The target was a DUF1465 family protein.

Target sequence: MMMSTMTLSDTQSTGSKADRGRKVQDFARSELFDRTFREGMELVEETAAYLDGEGRRDSKMLSRAAALAYAAESMKLTTRLMQIASWLLVQRAVREDDMTPDAACEPRYRLNDRKIESEPSHAELPIALVEYLVRSEKLFDRALYLDRRMYLDVQEEQPQNPVLSQHGLLEAAFKG

Starting nanobody, with residues numbered sequentially along the chain: EVQLVESGGGLVQAGGSLRLSCVASGITSRILFMAWYRQPPGNERDWVATIFLFATLYADSVKGRFTVSRDNAKNTLYLQMNSLEPEDTATYYCWDPLRGIWGQGTLVTVSS

Here is the predicted structure of the unmutated complex.
Amino acid sequence: MMMSTMTLSDTQSTGSKADRGRKVQDFARSELFDRTFREGMELVEETAAYLDGEGRRDSKMLSRAAALAYAAESMKLTTRLMQIASWLLVQRAVREDDMTPDAACEPRYRLNDRKIESEPSHAELPIALVEYLVRSEKLFDRALYLDRRMYLDVQEEQPQNPVLSQHGLLEAAFKG
Amino acid sequence: EVQLVESGGGLVQAGGSLRLSCVASGITSRILFMAWYRQPPGNERDWVATIFLFATLYADSVKGRFTVSRDNAKNTLYLQMNSLEPEDTATYYCWDPLRGIWGQGTLVTVSS
């Protein structure tokens, strides 16, 4: 009885890194991941269609102040979506054996727990842009929750430049 | 089904310019997330530039000299390369991370 408890405790302590790697692998193979990945890529595609289409027309109807806010918020939206997509691609790389679970545990592949803040909605921003901003924030919060659940022990990492971090994530995920 | 085909490479003198194209063919696709990489002779593949939605990002070595753009009507990604230097000599590849596919590459040689 006592030996079994001690052994389990020692195994859990020694295998803490292996347990995190197993959690990453289990998530990457899960139906939850499949749905989250599809939702992320669909949001990216819908956002692109809006910004390349109706968004261009909408932005031309804005006052100068609102057009500047539109540009700023569109940039924040794009950066947030890039963070989400890059994080999802790391998980796909684990599922497809293109990245080891141990590599995916590295701090550079964590989502920044200081999310990109949106300014309060400018009164003149197009409703569709505001809706994409809200959807992207909700999806980011879900991805962050999942990331923290898998990697609770490494929450002390300093924020990194999201743009530079995402290039590393992409290269590592697809270096085959 | 989807294929990426680079073109526009060639020999150019230092200080010159070239424009590379990457045509995505096959099933209808939209360019949302693509990148340019290059592989100098005898070296590993290096990142050059990325386009994601409406954001563009560049390696420090090419900032201010290279510009990535797209034409979604033609399913084409472009890399405008200005002020070329001999160290820009490489095979240039486009990459679609969402589909996991690479192009075949186009050789750029910059002579002194």
């Amino acid at each position: 009885m006592m030996m079994s408890t001690m052994t389990l405790s020692d195994t859990q302590s020694t295998g803490s890194k292996a347990d995190r790697g197993r959690k990453v692998q289990d998530f990457a193979r899960s139906e939850l991941f499949d749905r989250t990945f599809r939702e992320g890529m669909e949001l990216v595609e819908e956002t692109a269609a809006y910004l390349d289409g109706e968004g261009r027309r909408d932005s031309k109807m804005l006052s100068r102040a609102a057009a500047l806010a539109y540009a700023a918020e569109s940039m924040k939206l794009t950066t947030r979506l890039m963070q989400i997509a890059s994080w999802l691609l790391v998980q796909r790389a684990v599922r497809e054996d293109d990245m080891t679970p141990d590599a995916a545990c590295e701090p550079r592949y964590r989502l920044n727990d200081r999310k990109i803040e949106s300014e309060p909605s400018h009164a003149e921003l197009p409703i569709a842009l505001v809706e994409y901003l809200v959807r992207s924030e909700k999806l980011f919060d879900r991805a962050l929750y999942l990331d923290r659940r898998m990697y609770l022990d490494v929450q002390e990492e300093q924020p990194q430049n999201p743009v530079l971090s995402q290039h590393g994530l992409l290269e590592a995920a697809f270096k085959g | 089904e989807v294929q990426l085909v680079e073109s526009g490479g060639g020999l150019v003198q230092a200080g010159g310019s070239l424009r590379l194209s990457c045509v995505a063919s096959g099933i209808t696709s939209r360019i949302l997330f693509m990148a340019w990489y290059r592989q100098p002779p005898g070296n590993e593949r290096d990142w050059v530039a990325t386009i994601f939605l409406f954001a563009t990002l560049y390696a420090d070595s090419v900032k201010g000299r290279f510009t990535v753009s797209r034409d979604n009507a033609k399913n084409t990604l472009y890399l405008q390369m200005n002020s070329l230097e001999p160290e820009d000599t490489a095979t240039y590849y486009c990459w679609d991370p969402l589909r996991g596919i690479w192009g075949q590459g186009t050789l750029v040689t910059v002579s002194s």

All structures and binding outcomes here were computed, not measured.

Carrying F33A, F52I and L53F, the binder was predicted to bind worse than the starting design. Originally, its F33 in CDR1 lay against target L89 and L170, while F52 and L53 in CDR2 together covered target V44, A48, T78, L81, M82 and A85. The variant could not be placed reliably. Removing two rings from this largely hydrophobic contact may have hurt, but the edits could not be judged separately.

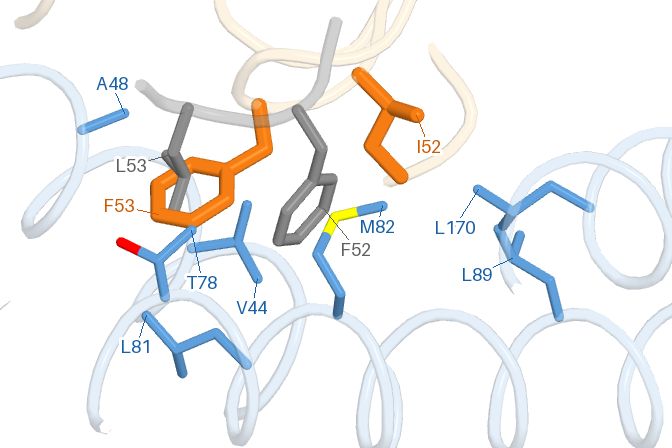
Binder edits L53F and F52I near target V44, T78, L81 and M82, with old side chains gray, new ones orange and target residues blue. In every panel, a dashed line is a polar contact in that particular model; the text counts only contacts that most of the models share.

Relative to the starting design, the combination of F33A, F52I and F54L probably bound worse in the model. This trial left binder L53 alone and replaced F54, the CDR2 ring resting on target L51. Again no dependable pose emerged. The two edits shared with the first trial were the natural suspects, though neither was tested alone.

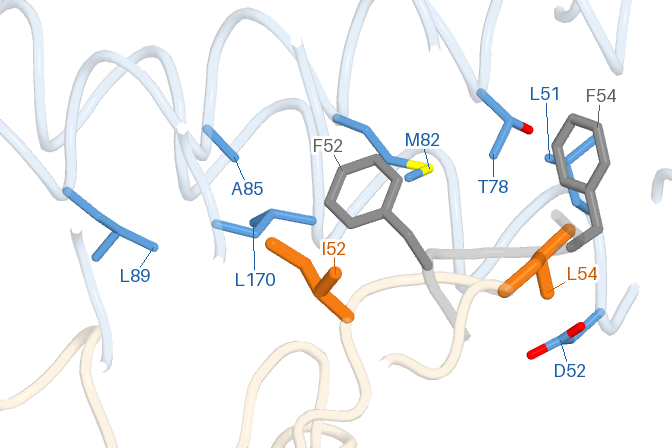
Binder edits F52I and F54L near target L51, T78, M82 and A85.

In the L98F variant, predicted recognition of the target was better. The binder's CDR3 leucine had touched target M41 and made a backbone hydrogen bond to target R92. Phenylalanine kept both and also reached target F37 and V44, so the larger ring probably covered hydrophobic surface that leucine had left open. This became the best design so far.

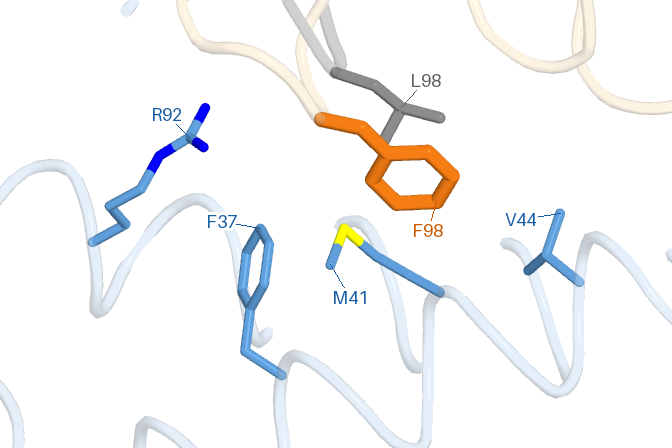
Binder edit L98F with target F37, M41, V44 and R92.

Against the target, R30V, F54K, W95V and F98L together made for a much worse predicted binder than the best design so far. Binder W95 in CDR3 had rested on target F174 and G176, whereas valine found no lasting partner. Leucine at binder position 98 gave up target F37 and V44, though it touched L89. The binder's K54 still lay against target L51, and its V30 lost only a marginal contact. The smaller CDR3 side chains plausibly explained part of the drop, and L98F alone was retained.

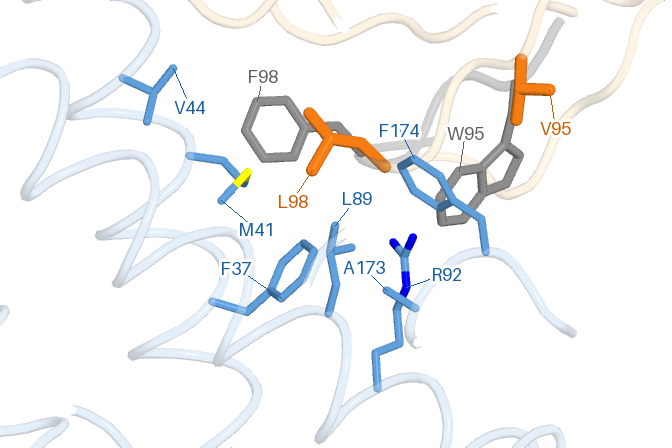
Binder edits F98L and W95V near target F37, M41, V44 and F174.

R30W was expected to weaken binding compared with the best design so far. The binder's CDR1 arginine had only grazed target A48 and A49, and tryptophan merely brushed target E45. A large hydrophobic ring with little to bury against may have suited this acidic neighborhood less than a positive charge did. Arginine stayed.

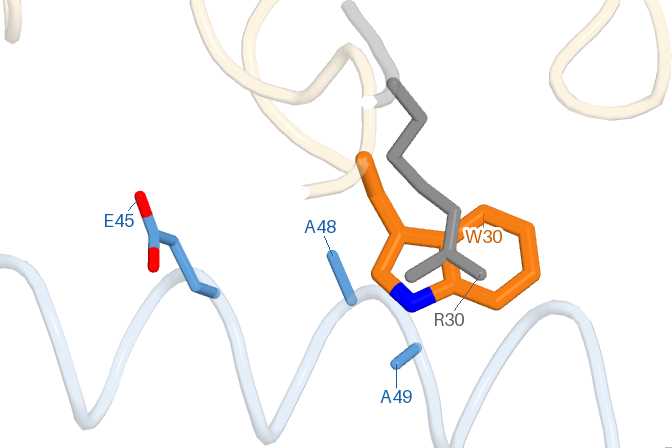
Binder edit R30W near target E45, A48 and A49.

With F33Y in place, the modelled binder plausibly bound about as well as the best design so far. Tyrosine kept the phenylalanine's contacts with target A85 and L89 but lost F174. The pose shifted, with binder F98 reaching target A85 and framework Y37 letting go of target F174. The added hydroxyl seemed tolerable without offering a net gain, and the edit was not kept.

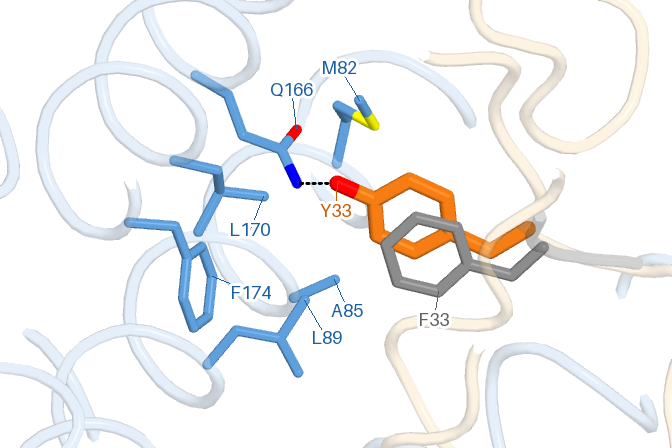
Binder edit F33Y near target A85, L89 and F174.

Carrying F52L, the binder was predicted to bind far worse than the best design so far. Its F52 had bridged helical residues V44, L81, M82 and A85 of the target, and with leucine no credible pose was found. Because this was a single edit, it showed that hydrophobicity alone was not enough here. The site probably needed the reach and flat face of the ring, so F52 remained.

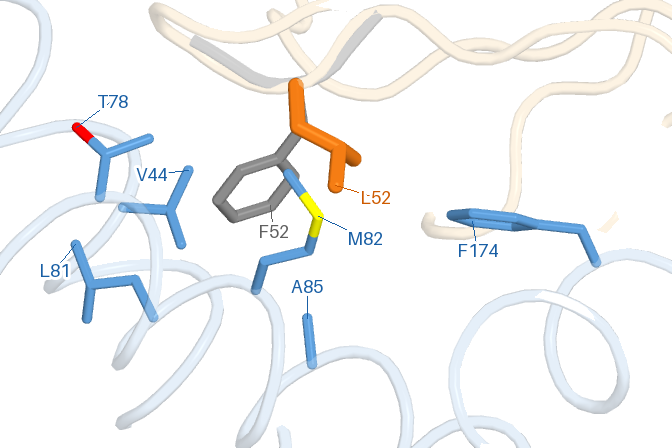
Binder edit F52L, laid onto the earlier design's pose, with target V44, L81, M82 and A85.

Relative to the best design so far, the set L32M, F33L, F52I and F98Q probably bound far worse in the model. Binder L32 in CDR1 had contacted target V44, E45 and A48, and the other three edits each removed an interface ring, one of them for a polar amide. With no trustworthy pose, there were no new contacts to compare. Losing binder F52 might have been enough, given the previous trial, and all four edits were discarded.

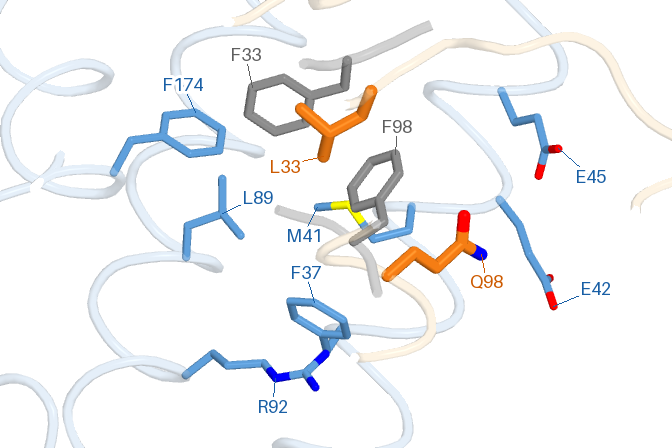
Binder edits F98Q and F33L near target F37, M41, L89 and F174.

In the F54I variant, computed recognition of the target was much better than in the best design so far. The binder's phenylalanine had rested only on target L51, while isoleucine settled against target S74, M75 and T78. Elsewhere, binder F98 gained target A85, and binder Y37 lost its hydrogen bonds to the target backbone. A compact, branched side chain apparently fitted this helical surface better than a ring. F54I was carried forward alongside L98F.

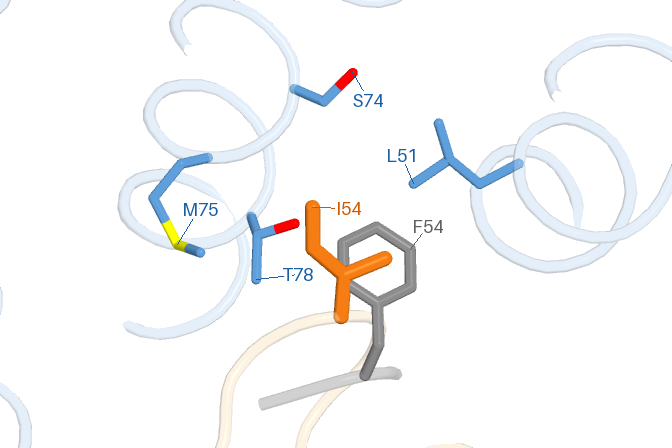
Binder edit F54I with target L51, S74, M75 and T78.

Against the target, F33Y, F52W, L57I and P97L made for a far worse predicted binder than the best design so far. Binder W52 kept the phenylalanine's partners and added a hydrogen bond to the backbone of target T78, and binder L97 in CDR3 retained the backbone bond to target R92. However, the binder's I57 in CDR2 lost target M82, and its I54 came away from target S74 and M75. The bulkier tryptophan might have displaced the loop, but no edit could be singled out and none was kept.

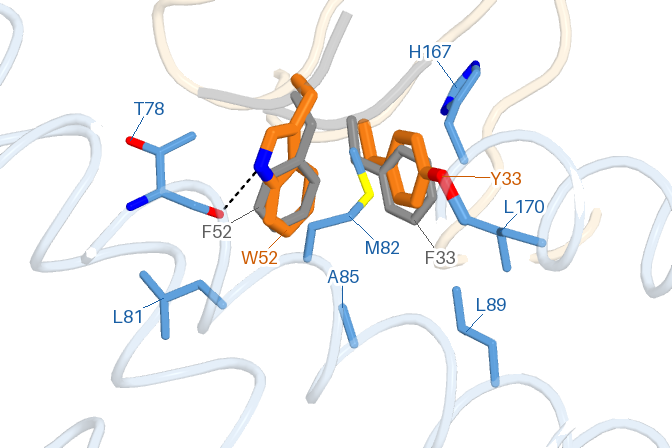
Binder edits F52W and F33Y near target T78, L81, M82, A85 and L89.

F52T, A55R, F98W and R99S together were expected to weaken binding greatly against the best design so far. Binder A55 in CDR2 and R99 in CDR3 had been on the fringe of the interface, whereas F52 and F98 were well engaged. The variant had no convincing placement. Swapping the central F52 for a small polar threonine was the likeliest cause, so the discarded set said little about the other three edits.

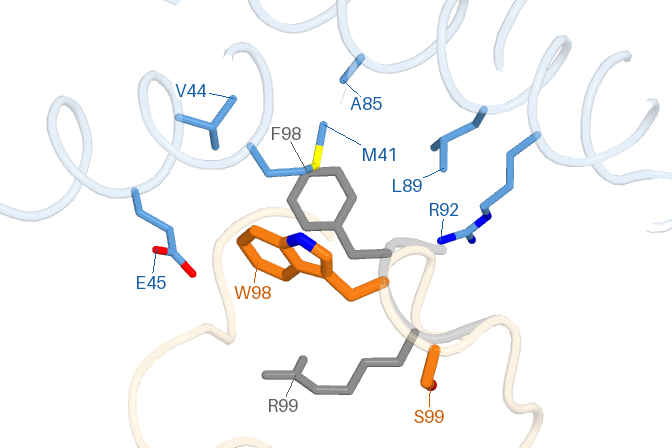
Binder edits F98W and R99S, laid onto the earlier design's pose, near target M41, V44, L89 and R92.

With F98Y in place, the binder plausibly matched the best design so far in predicted binding. Tyrosine held on to target M41 and the backbone hydrogen bond to target R92, while trading target V44 and A85 for F37. Either ring seemed to serve at this position, and phenylalanine was retained.

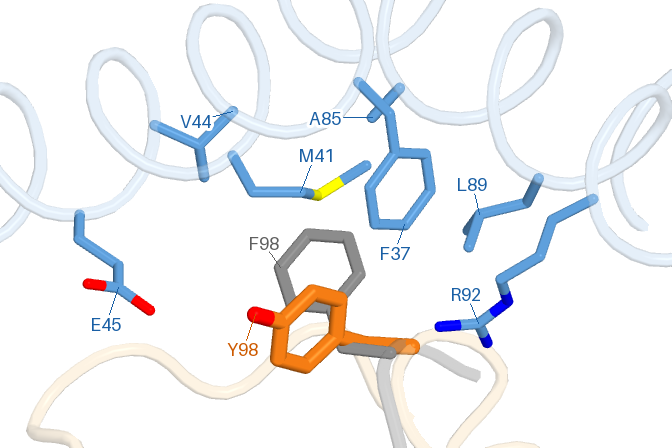
Binder edit F98Y with target F37, M41, V44, A85 and R92.

Carrying A55L, L57Q and P97A, the binder was predicted to bind better than the best design so far. Binder A55 had just skimmed target M75 and T78, whereas leucine reached target M82. That methionine had been the partner of binder L57, whose glutamine replacement lay against target V163 instead. Binder A97 preserved the bond to target R92, which came from the backbone and did not require proline. Binder F33 also gained target M82 and A85. Better coverage around the methionine may have helped, though credit belonged to the three edits as a group, and all were carried forward.

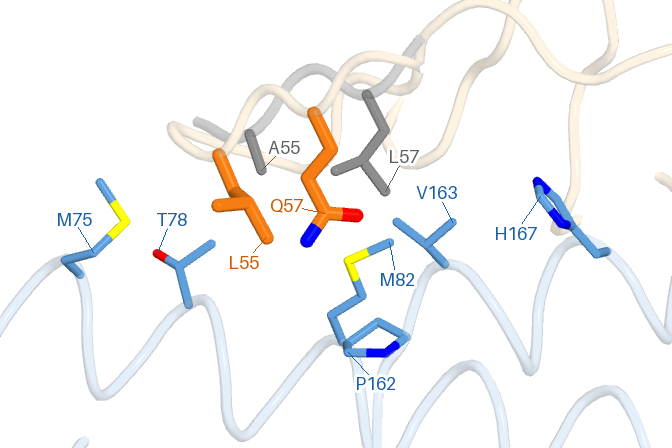
Binder edits L57Q and A55L near target M75, T78, M82 and V163.

Relative to the best design so far, F52Y probably bound far worse in the model. Tyrosine kept target V44, T78, L81 and M82 and even made a hydrogen bond to the backbone of target L81, but binder positions 52 and 33 both lost target A85. Burying a hydroxyl costs it its bonds to water, and it may also have crowded a snug site. The new hydrogen bond apparently did not compensate, so phenylalanine stayed.

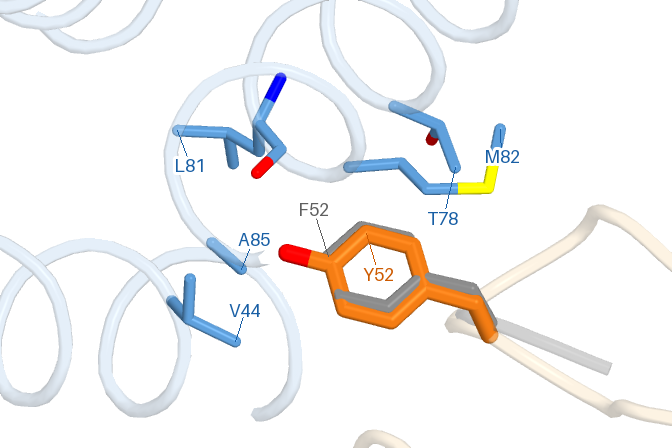
Binder edit F52Y with target V44, T78, L81, M82 and A85.

In the variant with F33Y, T50N and L53M, predicted recognition was poorer than in the best design so far. Binder Y33 gained target L170 and a hydrogen bond to target S86 but lost M82. In CDR2, asparagine gave up the hydrogen bond from binder T50 to target Q166 and touched target L170 instead. Binder M53 added target T78, while its neighbor I54 lost target S74. These mixed exchanges did not clearly explain the decline, and the set was dropped.

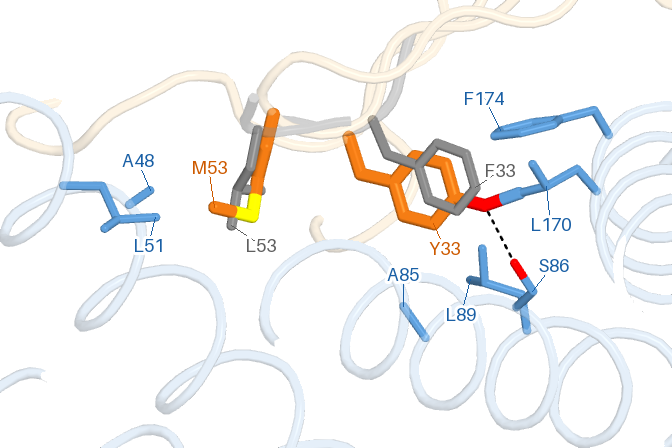
Binder edits F33Y and L53M near target A48, A85, S86, L89 and L170.

Against the target, S29G, F33W, R99S and G100N made for a better predicted binder than the best design so far. Binder W33 kept the phenylalanine's contacts with target M82, A85 and L89 and extended to S86. Binder position 29 had no lasting contact before or after, and positions 99 and 100 at most grazed target R92. The gain came even though binder A97 lost its bond to that arginine. The broader tryptophan ring was the most plausible contributor, but it was not added alone, and all four edits were carried forward.

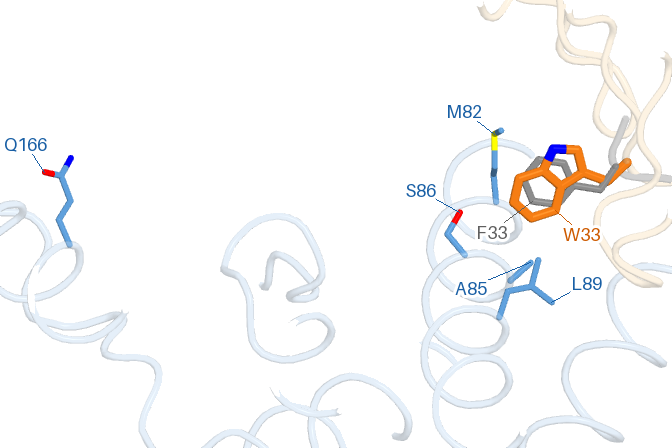
Binder edit F33W with target M82, A85, S86 and L89.

L53M, I54M, L55I and A97P together were expected to weaken binding sharply compared with the best design so far. Binder M54 kept target M75 and T78 but lost the isoleucine's hold on L51 and S74. Binder M53 added target V44 and T78, I55 moved from target M75 to T78 and M82, and P97 restored the backbone bond to target R92. The pose shifted, taking binder R30 off target A48 and A49. Reshaping three adjacent CDR2 residues probably disturbed their joint fit despite the added contacts, and none of the edits was kept.

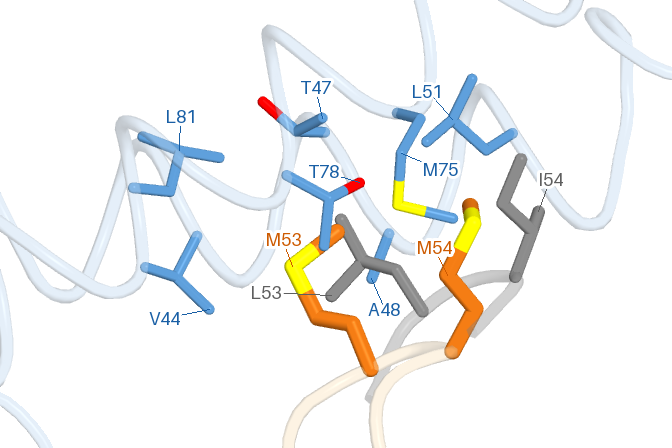
Binder edits L53M and I54M near target V44, T47, L51, M75 and T78.

With W33M in place, the modelled binder plausibly bound worse than the best design so far. Tryptophan had spanned target M82, A85, S86 and L89, while methionine reached only L89. Binder I54 also lost target L51, and binder F98 lost target L89. This single edit supported the idea that a broad ring suited this stretch of helix better than a slim, flexible chain, and tryptophan was retained.

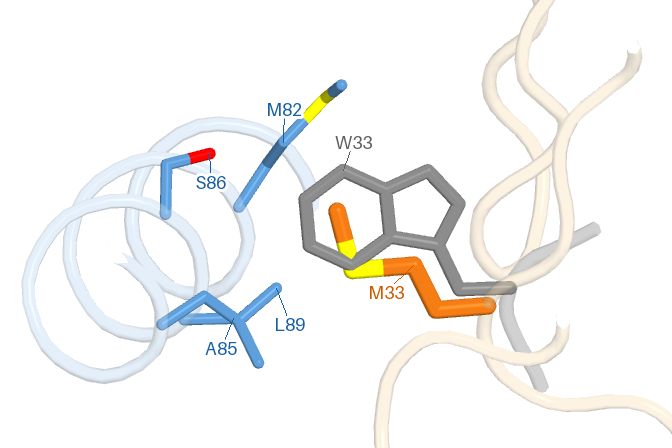
Binder edit W33M with target M82, A85, S86 and L89.

The best design overall carried S29G, F33W, F54I, A55L, L57Q, P97A, L98F, R99S and G100N. It had a confidently modelled interface and was predicted to bind far better than the starting nanobody.

Final sequence: EVQLVESGGGLVQAGGSLRLSCVASGITGRILWMAWYRQPPGNERDWVATIFLILTQYADSVKGRFTVSRDNAKNTLYLQMNSLEPEDTATYYCWDAFSNIWGQGTLVTVSS

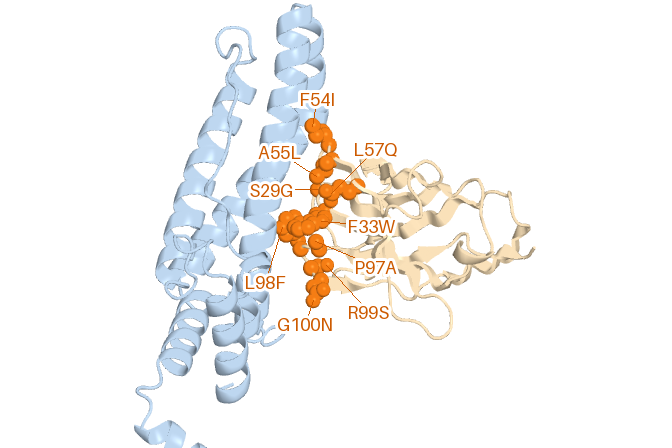
The final complex, with the target pale blue, the binder pale orange and the side chains that differ from the start as orange spheres.

For this target, the predictions favored closely fitted hydrophobic side chains on a helical surface. Binder position 52 was best served by phenylalanine, against target V44, T78, L81 and M82. Position 33 favored a broad ring, with tryptophan spanning target M82, A85, S86 and L89. Position 98 preferred phenylalanine to leucine and accepted tyrosine, lying near target M41 while its backbone bonded to target R92. Position 54 favored isoleucine over phenylalanine, against target L51, S74, M75 and T78. Binder leucines 32, 53 and 55 filled in around these, and at the edge binder R30 and framework R70 formed salt bridges with target D52.

The predictions argued most strongly against replacing binder F52, since even leucine or tyrosine alone cost a great deal. They also disfavored methionine in place of binder W33 and tryptophan in place of R30. Extra bulk or an extra hydrogen bond was no guarantee of better predicted binding, and the models appeared to reward a shape that matched each patch of the target.